Designing a minibinder against a (2Fe-2S) ferredoxin domain-containing protein

The target is a (2Fe-2S) ferredoxin domain-containing protein from Sphingomonadaceae.

Target sequence: MTTVRSDWSRTVLVCAKCSKKLGGGFGPRGKTSLAKALRKELGVKLGRKAPIGIVEVKCLKVCPRGAVTVVDSNDSRTWQIVRAGAPLETVIDALGLDRPDLNGSSQVQHDSAILEA

Starting minibinder sequence: SSEELSEDEIEDKAEDIAEVLADGVMEGAITREDMEDVKLDVKMYASPAVLKYIGIDAIVAKALLGLSEEELKKFLRKQAKSALKKARKAAAS

Every structure and every effect on binding described here comes from computation, not experiment.

Design 1. It would seem that p.Asp37Asn and p.Asp41Lys together leave predicted affinity lower than that of the starting design. They remove two negative charges from the binder's second helix and add a positive one. Neither version can be placed reliably on the target, so there are no contacts to explain the drop. The starting design stays.

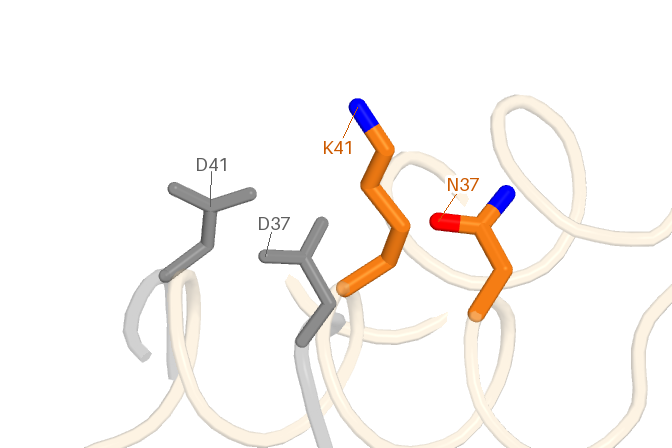
Mutations p.Asp37Asn and p.Asp41Lys, with the old binder laid onto the new pose, old side chains gray and new ones orange; target residues, blue in close-ups, are too distant to appear. Each close-up shows one of several predicted models, with close polar atoms joined by dashes; the text goes by what most predictions agree on, which may be fewer bonds.

Design 2. From what the model says, p.Met44Leu likely enhances binding. The binder now takes a well-defined position, with Leu44 in its second helix resting against the target's loop residues Trp8 and Gly47. Leucine is branched and less flexible than methionine, which may help it settle against the tryptophan ring and the exposed backbone at glycine. This becomes the best design so far.

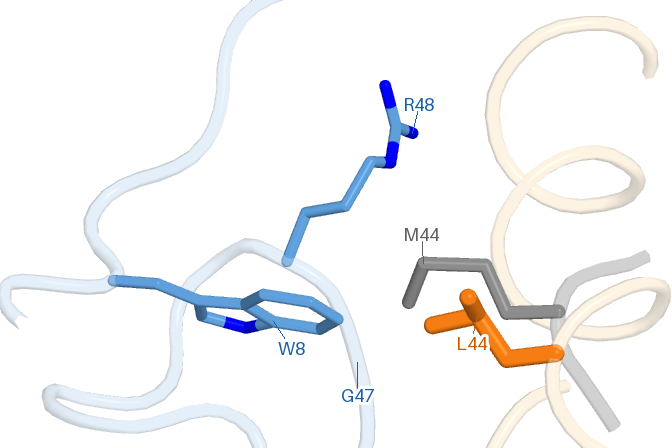
The p.Met44Leu mutation with target residues Trp8, Gly47 and Arg48.

Design 3. Our calculations indicate that p.Glu19Tyr with p.Asp37Gln strongly disfavors complex formation. Beforehand, Glu19 in the binder's first helix lies against target Leu46, while binder Asp37 makes a salt bridge and a backbone hydrogen bond with target Arg48. Afterward, no reliable arrangement emerges. Neutral glutamine cannot keep that salt bridge, but either mutation could be responsible, and both are dropped.

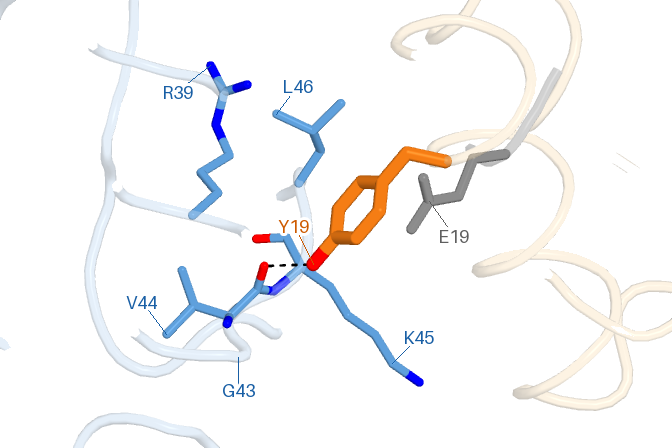
The p.Glu19Tyr mutation with nearby target residues, including Arg39, Lys45 and Leu46.

Design 4. The mutation p.Glu4Asp is predicted to be roughly binding-neutral. This loop residue near the binder's N-terminus makes a backbone hydrogen bond with target Lys20 in both versions. Shortening the side chain preserves the bond and the negative charge, which may be why so little changes. The best design so far keeps Glu4.

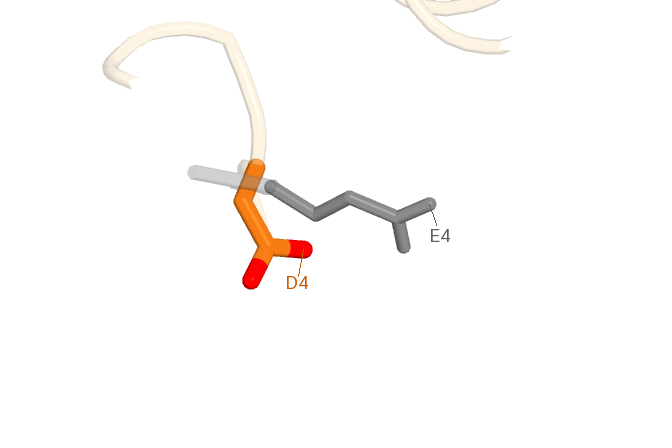
The p.Glu4Asp mutation, with no target residue near enough to show.

Design 5. It would seem that p.Glu4Asp combined with p.Ala87Val leaves predicted affinity higher. Binder Asp4 keeps the backbone hydrogen bond with target Lys20, and position 87, in the fifth helix, has no lasting contact with the target before or after. Since p.Glu4Asp alone is neutral, the valine appears to matter, by itself or in combination. The contacts do not explain the gain, and binder Asp41 even loses its packing against target Arg48. Both mutations are carried forward.

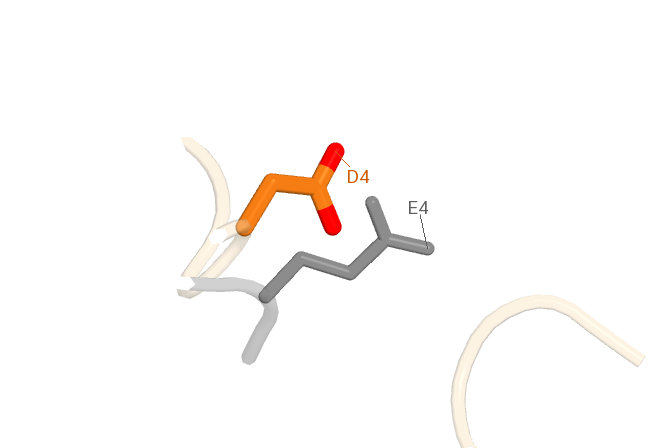
The p.Glu4Asp mutation in this pair, with no target residue within drawing range.

Design 6. From what the model says, p.Glu19Tyr alone likely diminishes binding sharply. Binder Glu19 leans on target Leu46, and with tyrosine in its place the complex is no longer well defined. An aromatic ring might seem a good partner for leucine, but in this sequence the extra bulk or the lost negative charge apparently costs more than it offers. The mutation is set aside.

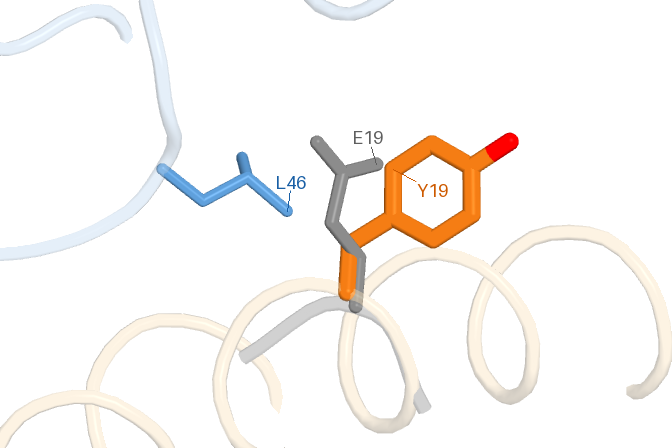
The p.Glu19Tyr mutation beside target Leu46.

Design 7. Our calculations indicate that p.Asp41Arg strongly disfavors complex formation. Asp41, in the binder's second helix, sits against target Gly47 and holds target Arg48 through both a salt bridge and a hydrogen bond to its backbone. With arginine, the binder has no dependable placement, plausibly because a long positive side chain now faces another. Asp41 stays.

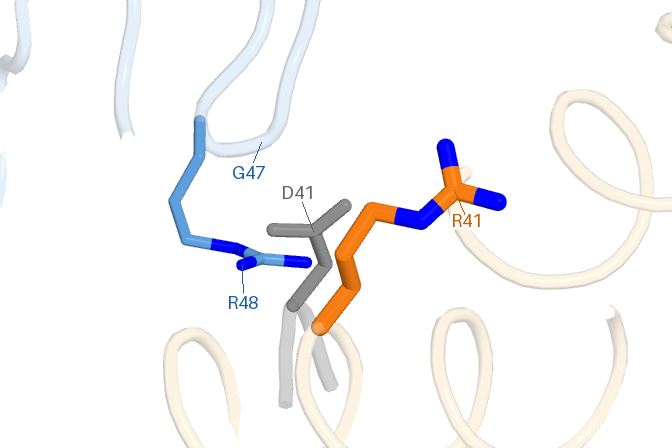
The p.Asp41Arg variant laid onto the earlier design's pose, with target Gly47 and Arg48.

Design 8. The mutation p.Ser2Asp is a predicted gain for binding. Neither serine nor aspartate at this spot in the binder's N-terminal loop touches the target consistently, so direct contacts give no explanation. One possibility is that extra negative charge attracts the target's lysines and arginines from a distance. Asp2 joins the best design so far.

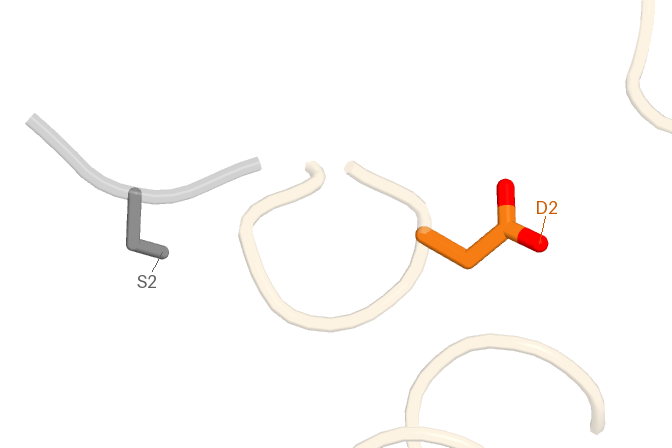
The p.Ser2Asp mutation, with the old binder laid onto the new pose and no target residue close enough to draw.

Design 9. It would seem that p.Glu19Tyr, p.Ile30Thr and p.Lys39Glu together leave predicted affinity higher. Binder Tyr19 only grazes target Leu46, where glutamate rested against it. Binder positions 30, in a loop, and 39, in the second helix, make no stable target contact in either version, while binder Glu9 gains packing against target Lys20. Swapping lysine for glutamate may offset the charge lost at position 19, as might the Asp2 already present, but no variant isolates the cause. All three mutations are kept.

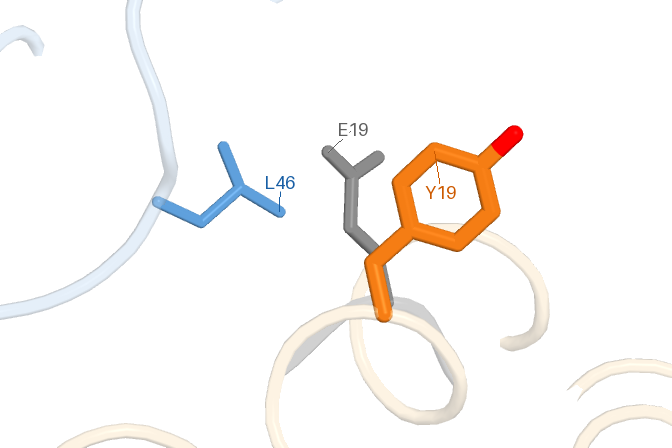
The p.Glu19Tyr mutation in the triple variant, with target Leu46.

Design 10. From what the model says, p.Glu70Lys likely has little effect on binding. Position 70, in the binder's fifth helix, forms no persistent contact with the target as either residue. A full charge reversal passes almost unnoticed, suggesting that the location of a charge matters more than the binder's total. The mutation is not retained.

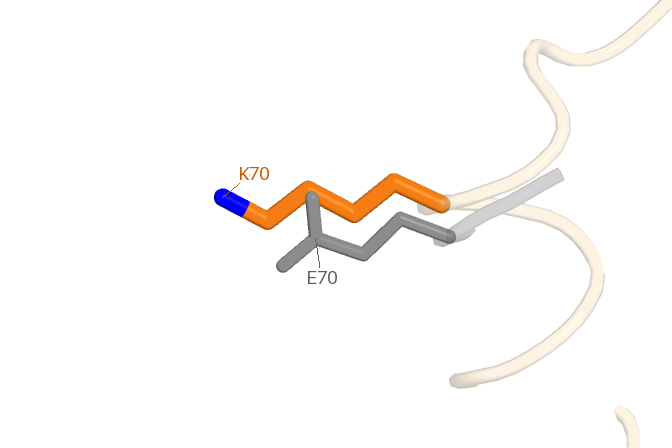
The p.Glu70Lys mutation, with no target residue near enough to appear.

Design 11. Our calculations indicate that p.Glu15Arg strongly disfavors complex formation. Glu15, in the binder's first helix, forms a salt bridge with Lys36 on a target helix. Arginine would turn that attraction into repulsion, which may be why the model can no longer settle on a bound arrangement. Glu15 stays.

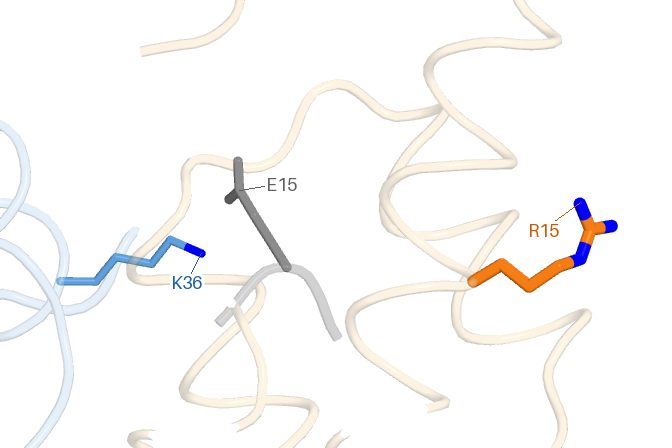
The p.Glu15Arg variant superimposed on the earlier design's pose, with target Lys36.

Design 12. The combination of p.Asp16His, p.Glu27Ala and p.Leu40Ile is a large predicted loss for binding. In the binder's first helix, Asp16 forms salt bridges with target Lys36 and Arg39 and touches target Leu46, while Glu27 pairs with target Lys49. In its second helix, Leu40 lies against target Arg48. The variant has no trustworthy docked position. Losing the salt bridges is a plausible cause, though isoleucine's different branching could contribute. None of the three is kept.

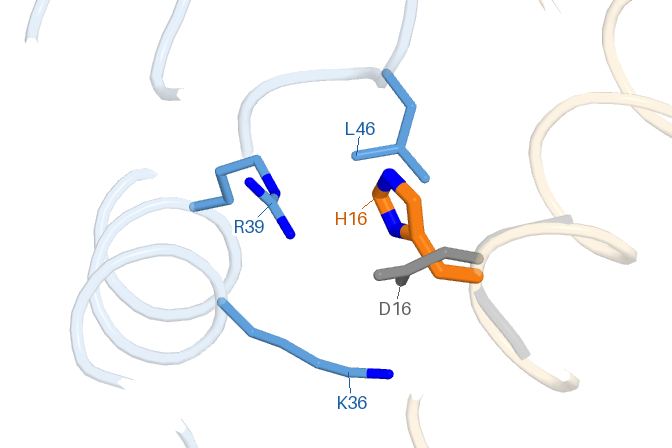
The p.Asp16His mutation laid onto the earlier design's pose, with target Lys36, Arg39 and Leu46.

Design 13. It would seem that p.Val20Ile leaves predicted affinity much lower. Both residues pack against target Leu46 from the binder's first helix, but in the variant binder Asp12 loses its backbone hydrogen bond with target Lys36. The fit may be so close that a single extra carbon nudges the helix and disturbs a contact two turns away. Val20 stays.

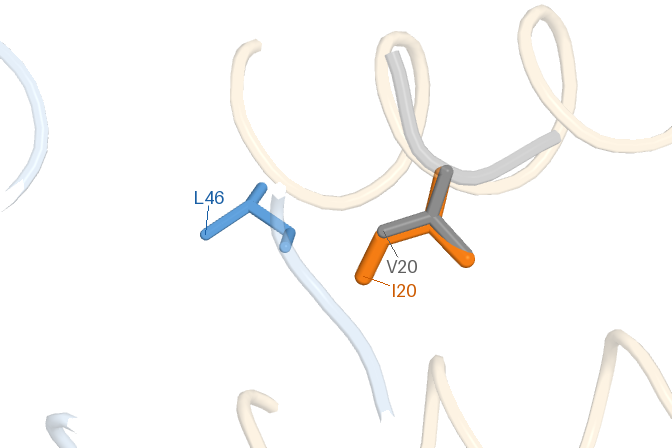
The p.Val20Ile mutation beside target Leu46.

Design 14. From what the model says, p.Asp23Gly likely diminishes binding greatly. Asp23, in the binder's first helix, makes a salt bridge with target Lys45, and with glycine the binder's placement becomes uncertain. Glycine removes the charged group and also tends to destabilize helices, so either effect could be at work. The mutation is discarded.

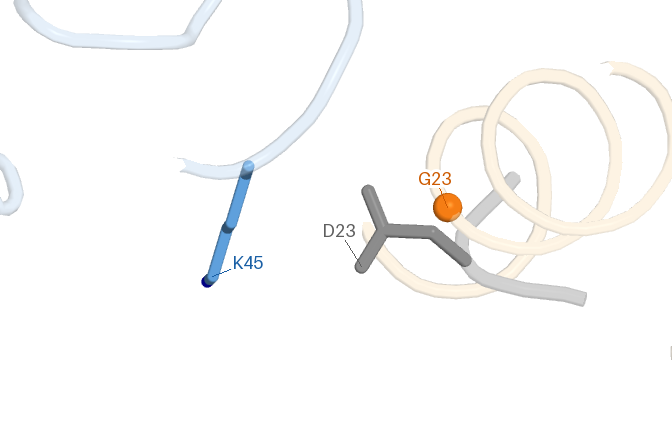
The p.Asp23Gly mutation with target Lys45.

Design 15. Our calculations indicate that p.Tyr19Ile, p.Leu44Glu and p.Tyr45Leu together strongly disfavor complex formation. Binder Tyr19 only brushes target Leu46, but binder Leu44 rests on target Trp8 and Gly47. Its neighbor Tyr45 fits against target Arg39, Leu46 and Gly47 and hydrogen-bonds to the backbone of that glycine. No convincing complex remains after the changes. A charge at a nonpolar contact and the loss of Tyr45's ring and hydroxyl are both plausible causes, though their shares cannot be separated. All three mutations are dropped.

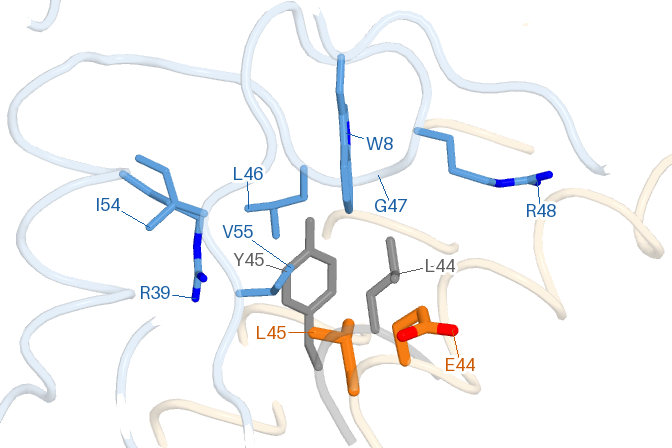
Mutations p.Tyr45Leu and p.Leu44Glu laid onto the earlier design's pose, with target residues including Trp8, Arg39, Leu46 and Gly47.

Design 16. The pair p.Asp4Glu and p.Leu44Gln is a large predicted loss for binding. Binder Asp4 has a backbone hydrogen bond with target Lys20, and binder Leu44 meets target Trp8 and Gly47, whereas the variant cannot be positioned reliably. Glutamate and aspartate behave alike at position 4 in design 4, so suspicion falls on the glutamine, whose polar amide may suit the tryptophan contact poorly. Neither mutation is kept.

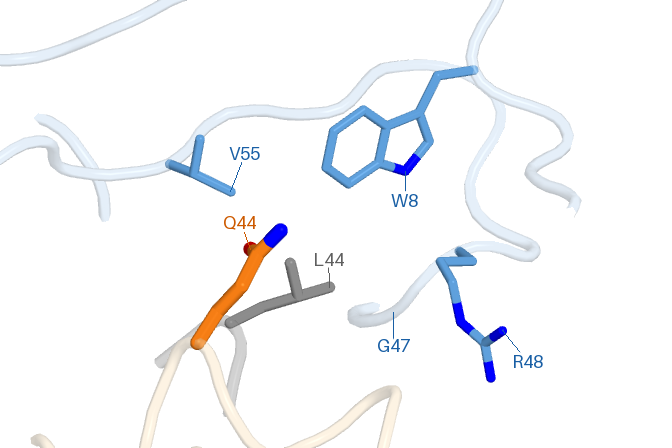
The p.Leu44Gln mutation overlaid on the earlier design's pose, with target Trp8, Gly47, Arg48 and Val55.

Design 17. It would seem that p.Asp12Gln with p.Asp41Tyr leaves predicted affinity far lower. Binder Asp12 packs against target Lys36 and shares a backbone hydrogen bond with it, while binder Asp41 grips the target loop at Gly47 and Arg48. With larger, neutral residues at both sites, the binding mode is unresolved. As in design 7, losing the salt bridge to Arg48 could explain this, but position 12 may also contribute. Both mutations are rejected.

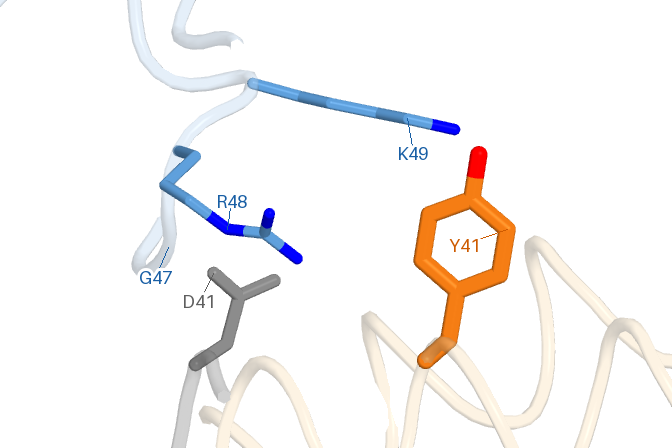
The p.Asp41Tyr mutation laid onto the earlier design's pose, with target Gly47, Arg48 and Lys49.

The best design overall is design 9, which carries p.Ser2Asp, p.Glu4Asp, p.Glu19Tyr, p.Ile30Thr, p.Lys39Glu, p.Met44Leu and p.Ala87Val. Its predicted binding is far better than that of the starting design, and its interface is modelled with confidence.

Final sequence: SDEDLSEDEIEDKAEDIAYVLADGVMEGATTREDMEDVELDVKLYASPAVLKYIGIDAIVAKALLGLSEEELKKFLRKQAKSALKKVRKAAAS

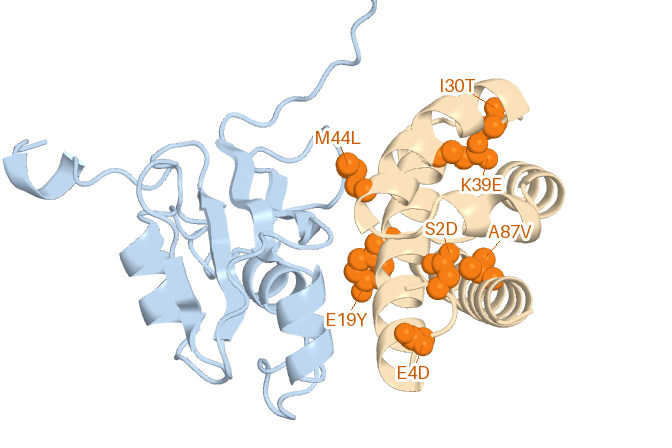
The whole final complex, with the target pale blue, the binder pale orange and side chains that differ from the start as orange spheres.

For this target, the predictions favor a binder that meets a patch of lysines and arginines with two acidic helices. On the first helix, Glu9 pairs with target Lys20, Glu15 with target Lys36, Asp16 with target Lys36 and Arg39, Asp23 with target Lys45, and Glu27 with target Lys49. On the second, Asp37 and Asp41 converge on target Arg48. Binder Asp4, Asp8 and Asp12 add contacts with target Lys20, Lys31 and Lys36, respectively. The case for acidic side chains is clearest at positions 15, 23 and 41, each tested alone.

Among those charges, the predictions favor closely fitted packing: leucine at binder position 44 against target Trp8 and Gly47, and valine rather than isoleucine at position 20 against target Leu46. Binder Leu40 and Tyr45 also line the target loop running from Lys45 to Lys49 and look worth keeping, though neither is tested alone. Positions outside the interface may help too, and tyrosine at binder position 19 is tolerated only in the company of certain other changes. The modelled results argue against putting positive charge opposite the target's basic residues, removing the acids that pair with them, making binder position 44 polar, or adding bulk at position 20.